Client: The target is an RNA-binding protein from Caballeronia choica, possibly just one domain of it: MADLWMGNVEPGTTDEEIKEFLIKYGFPPFDAIEHIEGDGSRPAVLLTFAGVGPEALRHLQPRVHDMFWKNHKINVQVMKDRSE

The starting binder is a nanobody, numbered sequentially along its chain: QVQLQESGGGLVQAGGSLTLSCAVSGLTSSDSAVGWFRQAPGKEREFVAAIRWNSGRTYYTDSVKGRFTISRDNAKNTVFLQMNSLKPEDTAVYYCAAFEPIERLSGGSVRYKAYWGQGTQVTVSS

This is the structural model for those sequences.
Amino acid sequence: MADLWMGNVEPGTTDEEIKEFLIKYGFPPFDAIEHIEGDGSRPAVLLTFAGVGPEALRHLQPRVHDMFWKNHKINVQVMKDRSE
Amino acid sequence: QVQLQESGGGLVQAGGSLTLSCAVSGLTSSDSAVGWFRQAPGKEREFVAAIRWNSGRTYYTDSVKGRFTISRDNAKNTVFLQMNSLKPEDTAVYYCAAFEPIERLSGGSVRYKAYWGQGTQVTVSS
């Protein structure tokens, strides 16, 4: 299991749009999504991938990090759980 | 209403340590999370670390792995970010943020509202 943070996503972007975008760049489909609404601008999502570990995401993350997508430069970060 | 007050920022030498604190009030749900973000000049705000209020599960961005520790003191509603082995690239304004659930979506996902503090400057000199 591994988690990915995607920040600065265009408001109103659907779960399906996010999933299709990431699949286009080689990511597996995410298994869960949590939405972080800011003050109405620059929302973010936390994505959970059940069938892969963090190393897979680290390999893929540079393909999309700092990319302009839907008029915003997205911030994509691999997340680490220290509870193990 | 959720309120956040950061403290502990300052100037520190590379290799040094600093502890940030965030006093949190007004949380209404145990499913909330509290965390830290940072913004360096000319860059977008980026996630640093977070802790879930109910489970204590922690999350860290990969770039701070092993160097930063997020923790909380539930008795005082305070969240801490211990920053060790600081590097000049850690220089930024650090923001405390709280995430309260506002909507449970189909498939078990949750929508959160974010609340932000005013930020505290951390400067790491070489």
């Amino acid at each position: 299991m591994a988690d990915l943070w995607m920040g600065n996503v265009e408001p109103g972007t659907t779960d399906e749009e996010i999933k299709e975008f990431l699949i286009k760049y080689g990511f597996p489909p995410f298994d869960a999504i949590e939405h972080i609404e800011g003050d109405g601008s620059r929302p973010a999502v936390l994505l959970t991938f059940a069938g892969v570990g963090p190393e897979a995401l680290r390999h893929l993350q540079p393909r999309v990090h700092d990319m302009f997508w839907k008029n915003h430069k997205i911030n994509v970060q691999v997340m680490k759980d220290r509870s193990e | 209403q959720v309120q956040l007050q950061e403290s502990g920022g300052g100037l520190v030498q590379a290799g040094g340590s600093l502890t940030l604190s965030c006093a949190v009030s007004g949380l209404t749900s145990s499913d909330s999370a509290v965390g830290w973000f940072r913004q360096a000049p000319g860059k977008e705000r980026e996630f640093v670390a977070a802790i879930r209020w109910n489970s204590g599960r922690t999350y860290y961005t990969d770039s701070v792995k092993g160097r930063f520790t997020i923790s909380r003191d539930n008795a005082k509603n305070t969240v801490f970010l211990q920053m060790n082995s600081l590097k000049p690239e850690d220089t930024a304004v650090y923001y405390c943020a709280a995430f309260e659930p506002i909507e449970r979506l189909s498939g078990g996902s949750v929508r959160y509202k974010a609340y932000w503090g005013q930020g505290t400057q951390v400067t790491v000199s070489s």

How does it sit?

Consultant: Its CDR3 runs along the target strand around Glu34, His35 and Ile36, pairing backbone to backbone. CDR2 reaches target Asp3, Glu34 and Asp81, while framework phenylalanines cover target Trp5 and Met79. All structures and outcomes here are computed, and none has been confirmed by experiment. Each mutant is compared with the reference, meaning the best design so far.

Client: In CDR2, Arg57 forms salt bridges with target Asp3 and Asp81. Does p.Arg57His strengthen or weaken the complex?

Consultant: It is predicted to weaken it, and the mutant has no reliable placement. Histidine is shorter and mostly neutral, so it probably cannot hold both carboxylates.

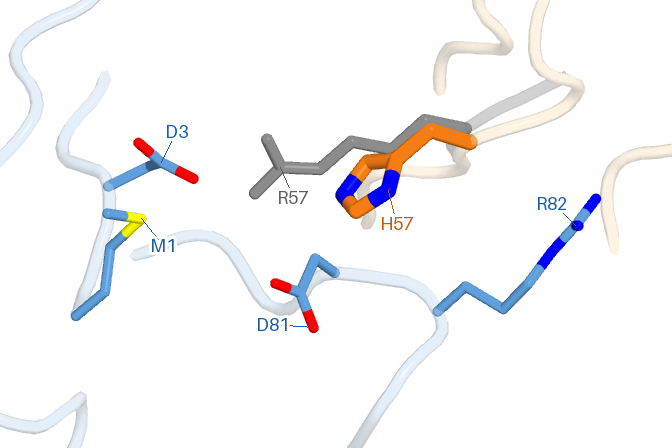
The p.Arg57His replacement near target Asp3 and Asp81, with the old side chain gray, the new one orange and target residues blue. The close-ups each come from a single predicted structure, whose polar contacts are dashed; some don't hold up in repeat predictions, and the text doesn't count them.

Client: Phe99 in CDR3 rests against target Ile36. Is p.Phe99Asn a stronger binder than the reference?

Consultant: No, it is predicted to be far weaker, with no dependable pose. A small polar amide is presumably a poor partner for the hydrophobic isoleucine.

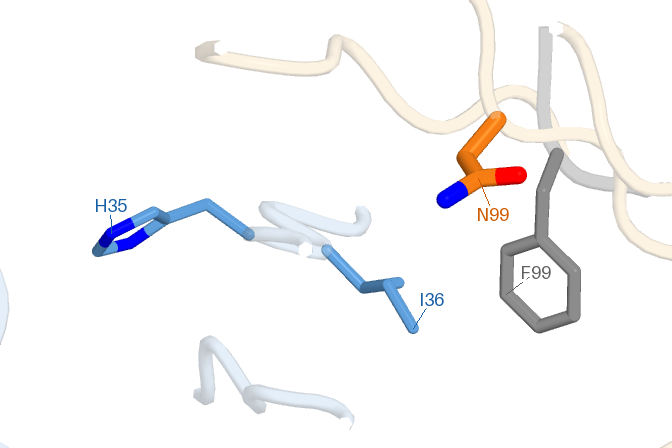
The p.Phe99Asn replacement beside target His35 and Ile36.

Client: Tyr59 in CDR2 lies against target Asp3, Leu46 and Met79. How does p.Tyr59Trp alter recognition?

Consultant: Predicted recognition worsens. The larger ring may fit badly between those residues, though without a trustworthy structure that is a guess.

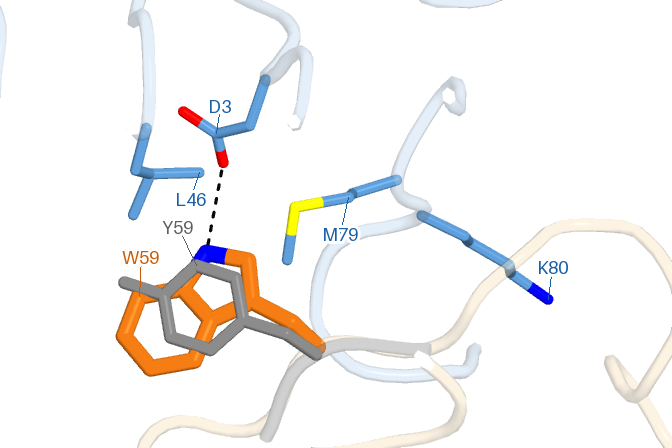
The p.Tyr59Trp replacement among target Asp3, Leu46, Met79 and Lys80.

Client: Arg52 pairs with target Glu34, Ile102 grazes target Glu37, and Arg111 touches target His35 and forms a salt bridge with Glu37. What would you anticipate from p.Arg52Lys, p.Ile102Tyr and p.Arg111Ile together?

Consultant: A large predicted decline, with no settled pose. Losing the charge facing Glu37 is a plausible cause, but any of the three replacements could contribute.

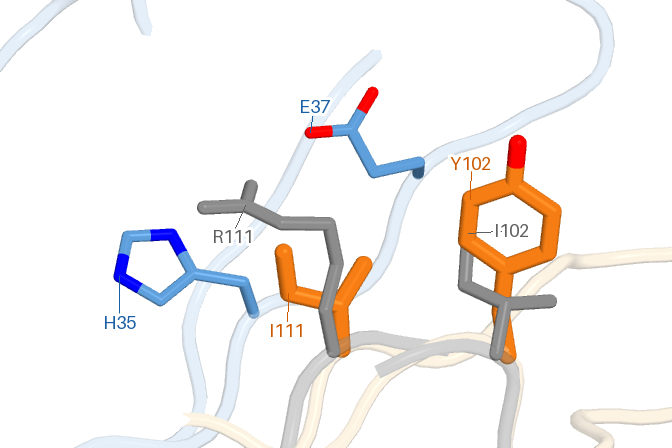
The p.Arg111Ile and p.Ile102Tyr replacements with target His35 and Glu37.

Client: Val110 in CDR3 makes a backbone hydrogen bond with target His35. Does p.Val110Thr leave binding unchanged?

Consultant: Yes, predicted binding is about the same. Threonine keeps that bond and has a similar branched shape, so the added hydroxyl seems to matter little. The starting design remains the reference.

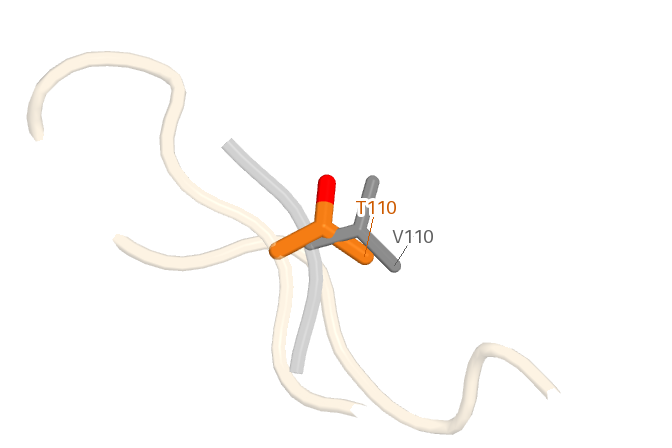
The p.Val110Thr replacement, with no target residue close enough to draw.

Client: Back to Arg57 and its salt bridges with target Asp3 and Asp81. True or false: p.Arg57Asp would outperform the reference.

Consultant: False, it is predicted to underperform by a wide margin, and its placement is uncertain. A negative charge facing these aspartates probably turns attraction into repulsion.

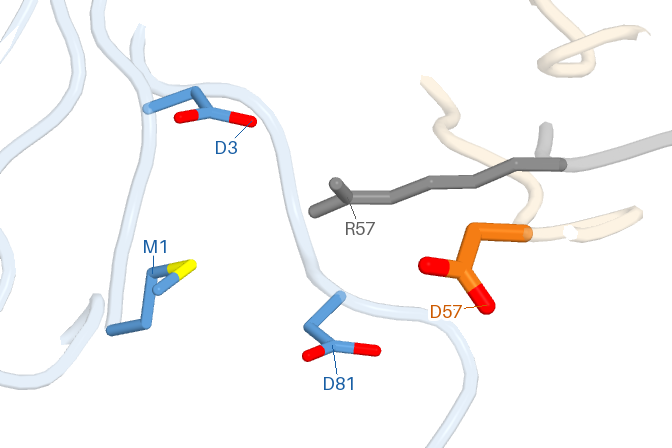
The p.Arg57Asp replacement near target Met1, Asp3 and Asp81.

Client: Arg111 contacts target His35 and Glu37. Tyr112 hydrogen-bonds to target Glu34, leans on Ile36 and pairs with the strand's backbone. Lys113 only skims target Glu37 to Asp39. Do p.Arg111Ser, p.Tyr112Leu and p.Lys113Leu together strengthen or weaken the complex?

Consultant: They weaken it in the prediction, leaving no credible pose. Removing positive charges and a tyrosine hydroxyl beside an acidic strand may be costly, but the individual effects cannot be separated.

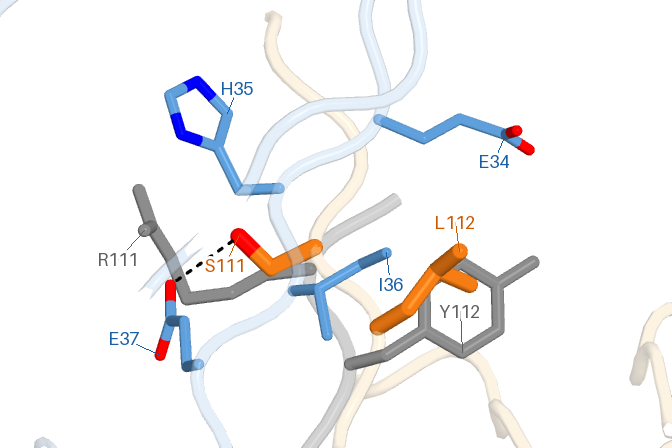
The p.Tyr112Leu and p.Arg111Ser replacements along target Glu34 to Glu37.

Client: Is p.Arg57Phe, replacing the partner of target Asp3 and Asp81, a stronger binder?

Consultant: No, it is expected to be weaker, again without a reliable pose. With histidine, aspartate and phenylalanine all falling short, the site appears to want a long, positively charged side chain.

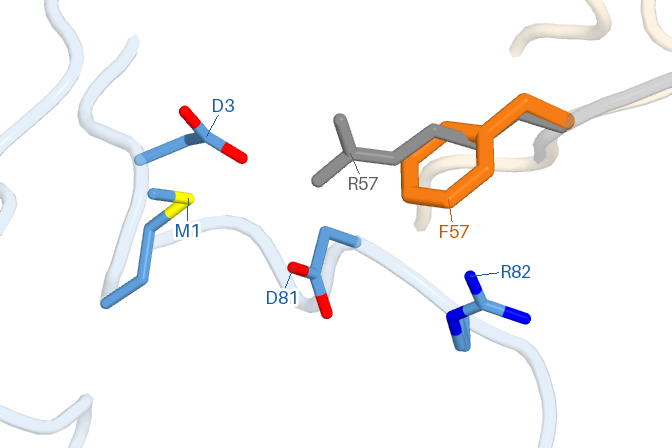
The p.Arg57Phe replacement near target Met1, Asp3, Asp81 and Arg82.

Client: Ser109 in CDR3 sits against target Ile33. How does p.Ser109Phe alter recognition?

Consultant: Predicted recognition worsens sharply, and the binder cannot be placed with confidence. The ring may be too bulky, or the serine's hydroxyl may be missed.

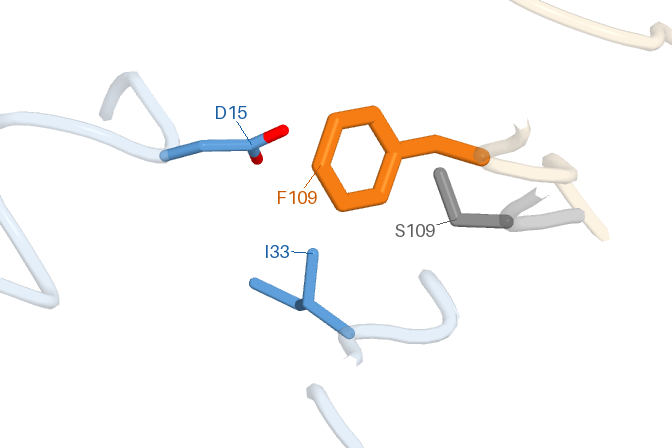
The p.Ser109Phe replacement beside target Asp15 and Ile33.

Client: What would you anticipate from p.Val110Ala, where valine's backbone bonds to target His35?

Consultant: A predicted improvement. Ala110 keeps that bond and adds backbone hydrogen bonding with target Ile33. Since threonine made no difference, shedding the branched side chain may be what lets the loop lie closer to the strand. This mutant becomes the reference.

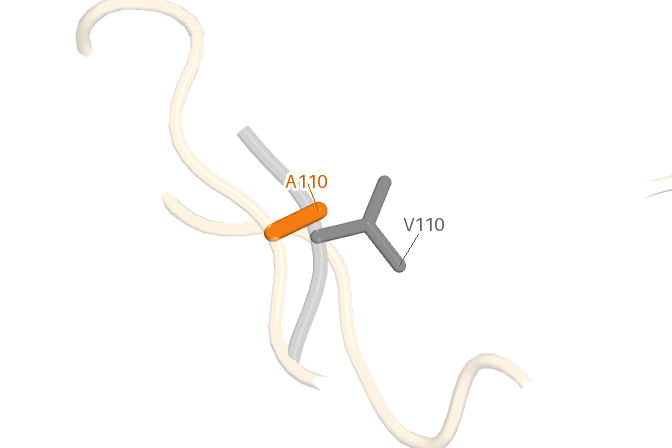
The p.Val110Ala replacement, with no target residue near enough to show.

Client: Gly108 in CDR3 just brushes target Ala32 and Ile33. Does p.Gly108Ile leave binding unchanged?

Consultant: No, predicted binding goes up. Ile108 rests against target Asp31 and makes a backbone hydrogen bond with Ile33, while binder Ser109 gains a hydrogen bond to target Asp15. Replacing the flexible glycine probably steadies the loop and extends the strand pairing. The new reference carries Ile108 and Ala110.

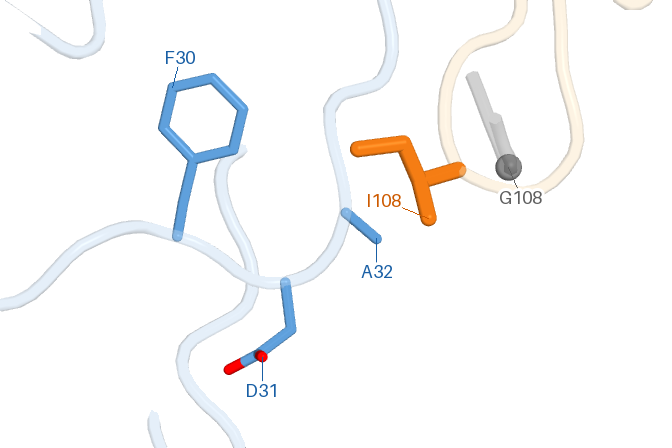
The p.Gly108Ile replacement beside target Phe30, Asp31 and Ala32.

Client: Lys113 has only a glancing contact with target Glu37. True or false: p.Lys113Arg would outperform the reference.

Consultant: False, the two are predicted to roughly tie. Arginine keeps the charge and is just as marginal to the interface, so the reference stays.

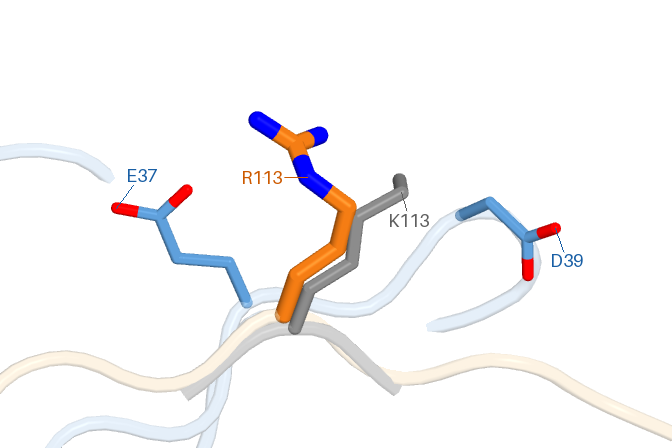
The p.Lys113Arg replacement near target Glu37 and Asp39.

Client: Binder Ala33 in CDR1 has no steady target contact, Tyr59 lies against target Asp3, Leu46 and Met79, and Lys113 grazes target Glu37. Do p.Ala33Gly, p.Tyr59Arg and p.Lys113Arg together strengthen or weaken the complex?

Consultant: They are predicted to strengthen it, and all three enter the reference. Arg59 gives up Leu46 but still touches Asp3 and Met79, adding a salt bridge with Asp3. Gly33 stays clear of the target and Arg113 remains peripheral.

Elsewhere, binder Arg45 gains a hydrogen bond with target Asn75, and binder Arg57 regains its bridge to Asp81. Binder Phe47, Asp62 and Arg111 lose contacts with target Trp5, Val78 and His35, respectively. The new charge pair is a plausible explanation, since p.Lys113Arg alone did little, but its effect is not separated from that of Gly33.

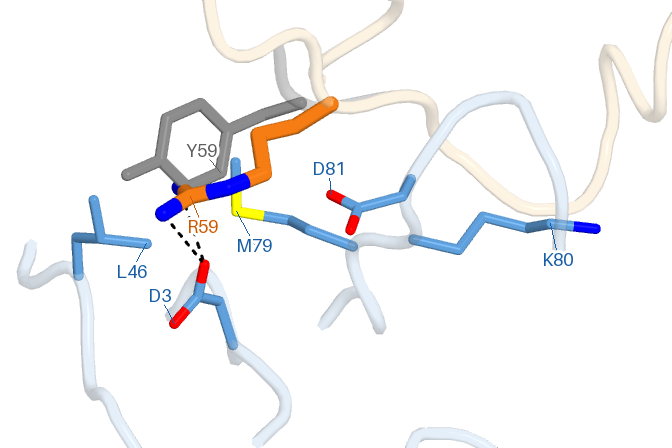
The p.Tyr59Arg replacement among target Asp3, Leu46, Met79, Lys80 and Asp81.

Client: Phe99 now touches target Trp5 and Ile36, Leu105 skims target His35, and Arg111 pairs with target Glu37. Does combining p.Phe99Glu, p.Leu105Val and p.Arg111Leu give a stronger binder?

Consultant: No, a far weaker one in the prediction, with no dependable pose. It puts a charge against a hydrophobic patch and removes a salt bridge's positive partner. Either could hurt, and Val105 may contribute too.

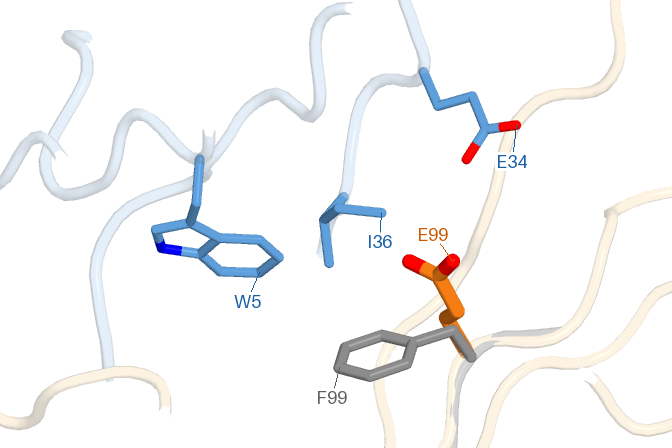
The p.Phe99Glu replacement, laid onto the reference's pose, with target Trp5, Glu34 and Ile36.

Client: Ser109 now hydrogen-bonds to target Asp15. How does p.Ser109Ala alter recognition?

Consultant: Predicted recognition worsens greatly. Ala109 only brushes target Asp15 and Ile33, and although binder Phe47 and Arg111 recover their contacts with target Trp5 and His35, that does not compensate. Alanine is essentially serine without the hydroxyl, which points to the hydrogen bond as important. Phenylalanine lacked that hydroxyl too.

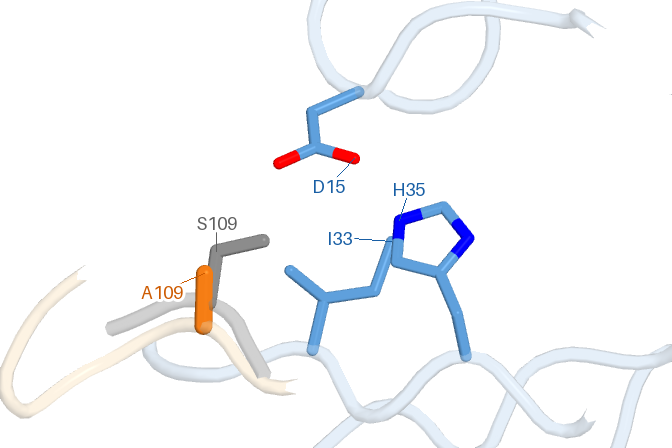
The p.Ser109Ala replacement near target Asp15, Ile33 and His35.

Client: What would you anticipate from p.Phe99Ile, where the ring contacts target Trp5 and Ile36?

Consultant: An improvement in predicted binding, making this the reference. Ile99 keeps Ile36 but loses Trp5, so the contacts alone do not explain the gain. Given the asparagine and glutamate mutants, the position seems to need hydrophobic character, and a more compact shape may fit better.

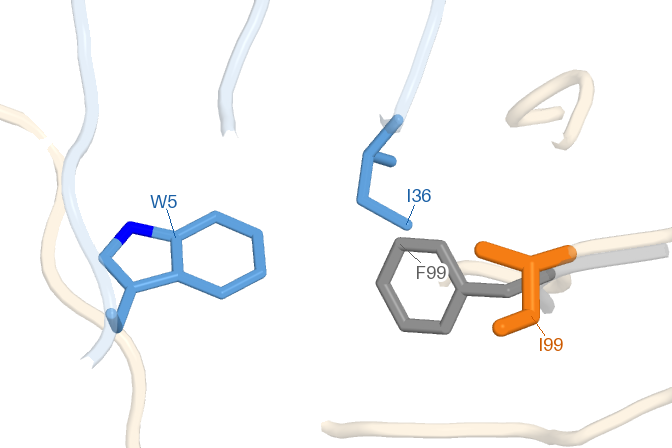
The p.Phe99Ile replacement with target Trp5 and Ile36.

Client: Arg59 pairs with target Asp3 and touches Met79, Ile108 meets target Asp31 and Ile33, and Ala110 bonds to the backbone of target Ile33 and His35. Do p.Arg59Tyr, p.Ile108Gly and p.Ala110Val together leave binding unchanged?

Consultant: No, predicted binding drops steeply and the pose becomes unreliable. Restoring these starting residues probably undoes the added salt bridge and the extended strand pairing, though their shares are unknown. The reference stays.

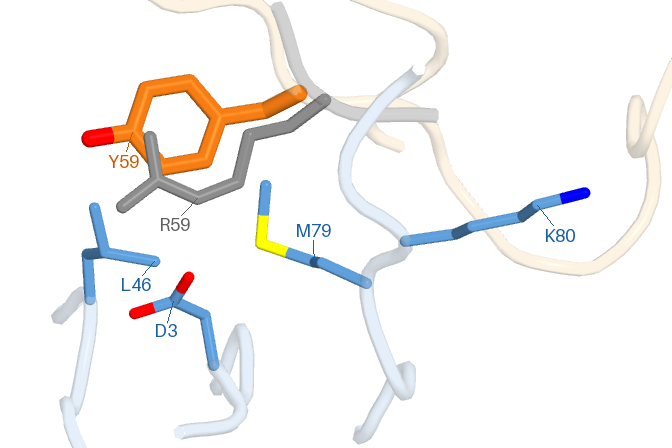
The p.Arg59Tyr replacement among target Asp3, Leu46, Met79 and Lys80.

Client: Which design is best overall?

Consultant: The one carrying p.Ala33Gly, p.Tyr59Arg, p.Phe99Ile, p.Gly108Ile, p.Val110Ala and p.Lys113Arg. It is predicted to bind far better than the starting design, with a confidently modelled interface.

Its sequence is: QVQLQESGGGLVQAGGSLTLSCAVSGLTSSDSGVGWFRQAPGKEREFVAAIRWNSGRTRYTDSVKGRFTISRDNAKNTVFLQMNSLKPEDTAVYYCAAIEPIERLSGISARYRAYWGQGTQVTVSS

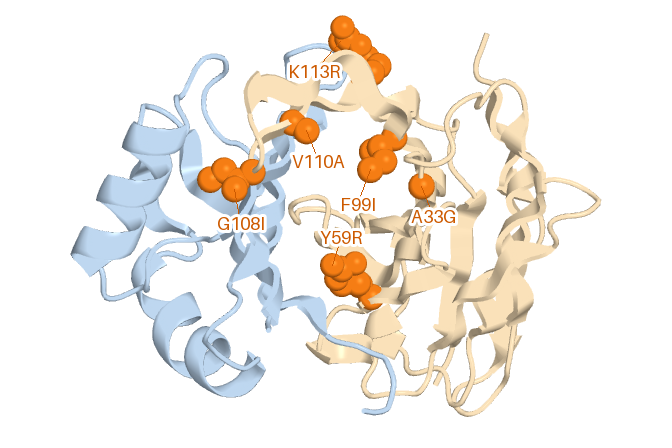
The whole final complex, with the target pale blue, the binder pale orange and side chains that differ from the start as orange spheres.

Client: What does this target want from a binder?

Consultant: The predictions favor positive side chains facing its acidic residues. Binder Arg57 serves target Asp3 and Asp81, with Arg59 also reaching Asp3. Binder Arg52 and Arg111 pair with target Glu34 and Glu37, although neither was replaced alone.

They also favor a CDR3 backbone paired along the target strand from Ile33 to Glu37. That goes with isoleucine at binder position 108, a small alanine at 110 and serine at 109, whose hydroxyl reaches target Asp15. Target Ile36 suits a compact hydrophobic residue at binder position 99, with binder Tyr112 alongside. Framework Phe37 and Phe47 cover target Trp5 and Met79, and framework Asp62 pairs with target Arg58, but alternatives there are untested.

On the binder, the predictions argue against neutral or acidic residues at 57, polar ones at 99, tryptophan at 59, and either adding bulk or losing the hydroxyl at 109.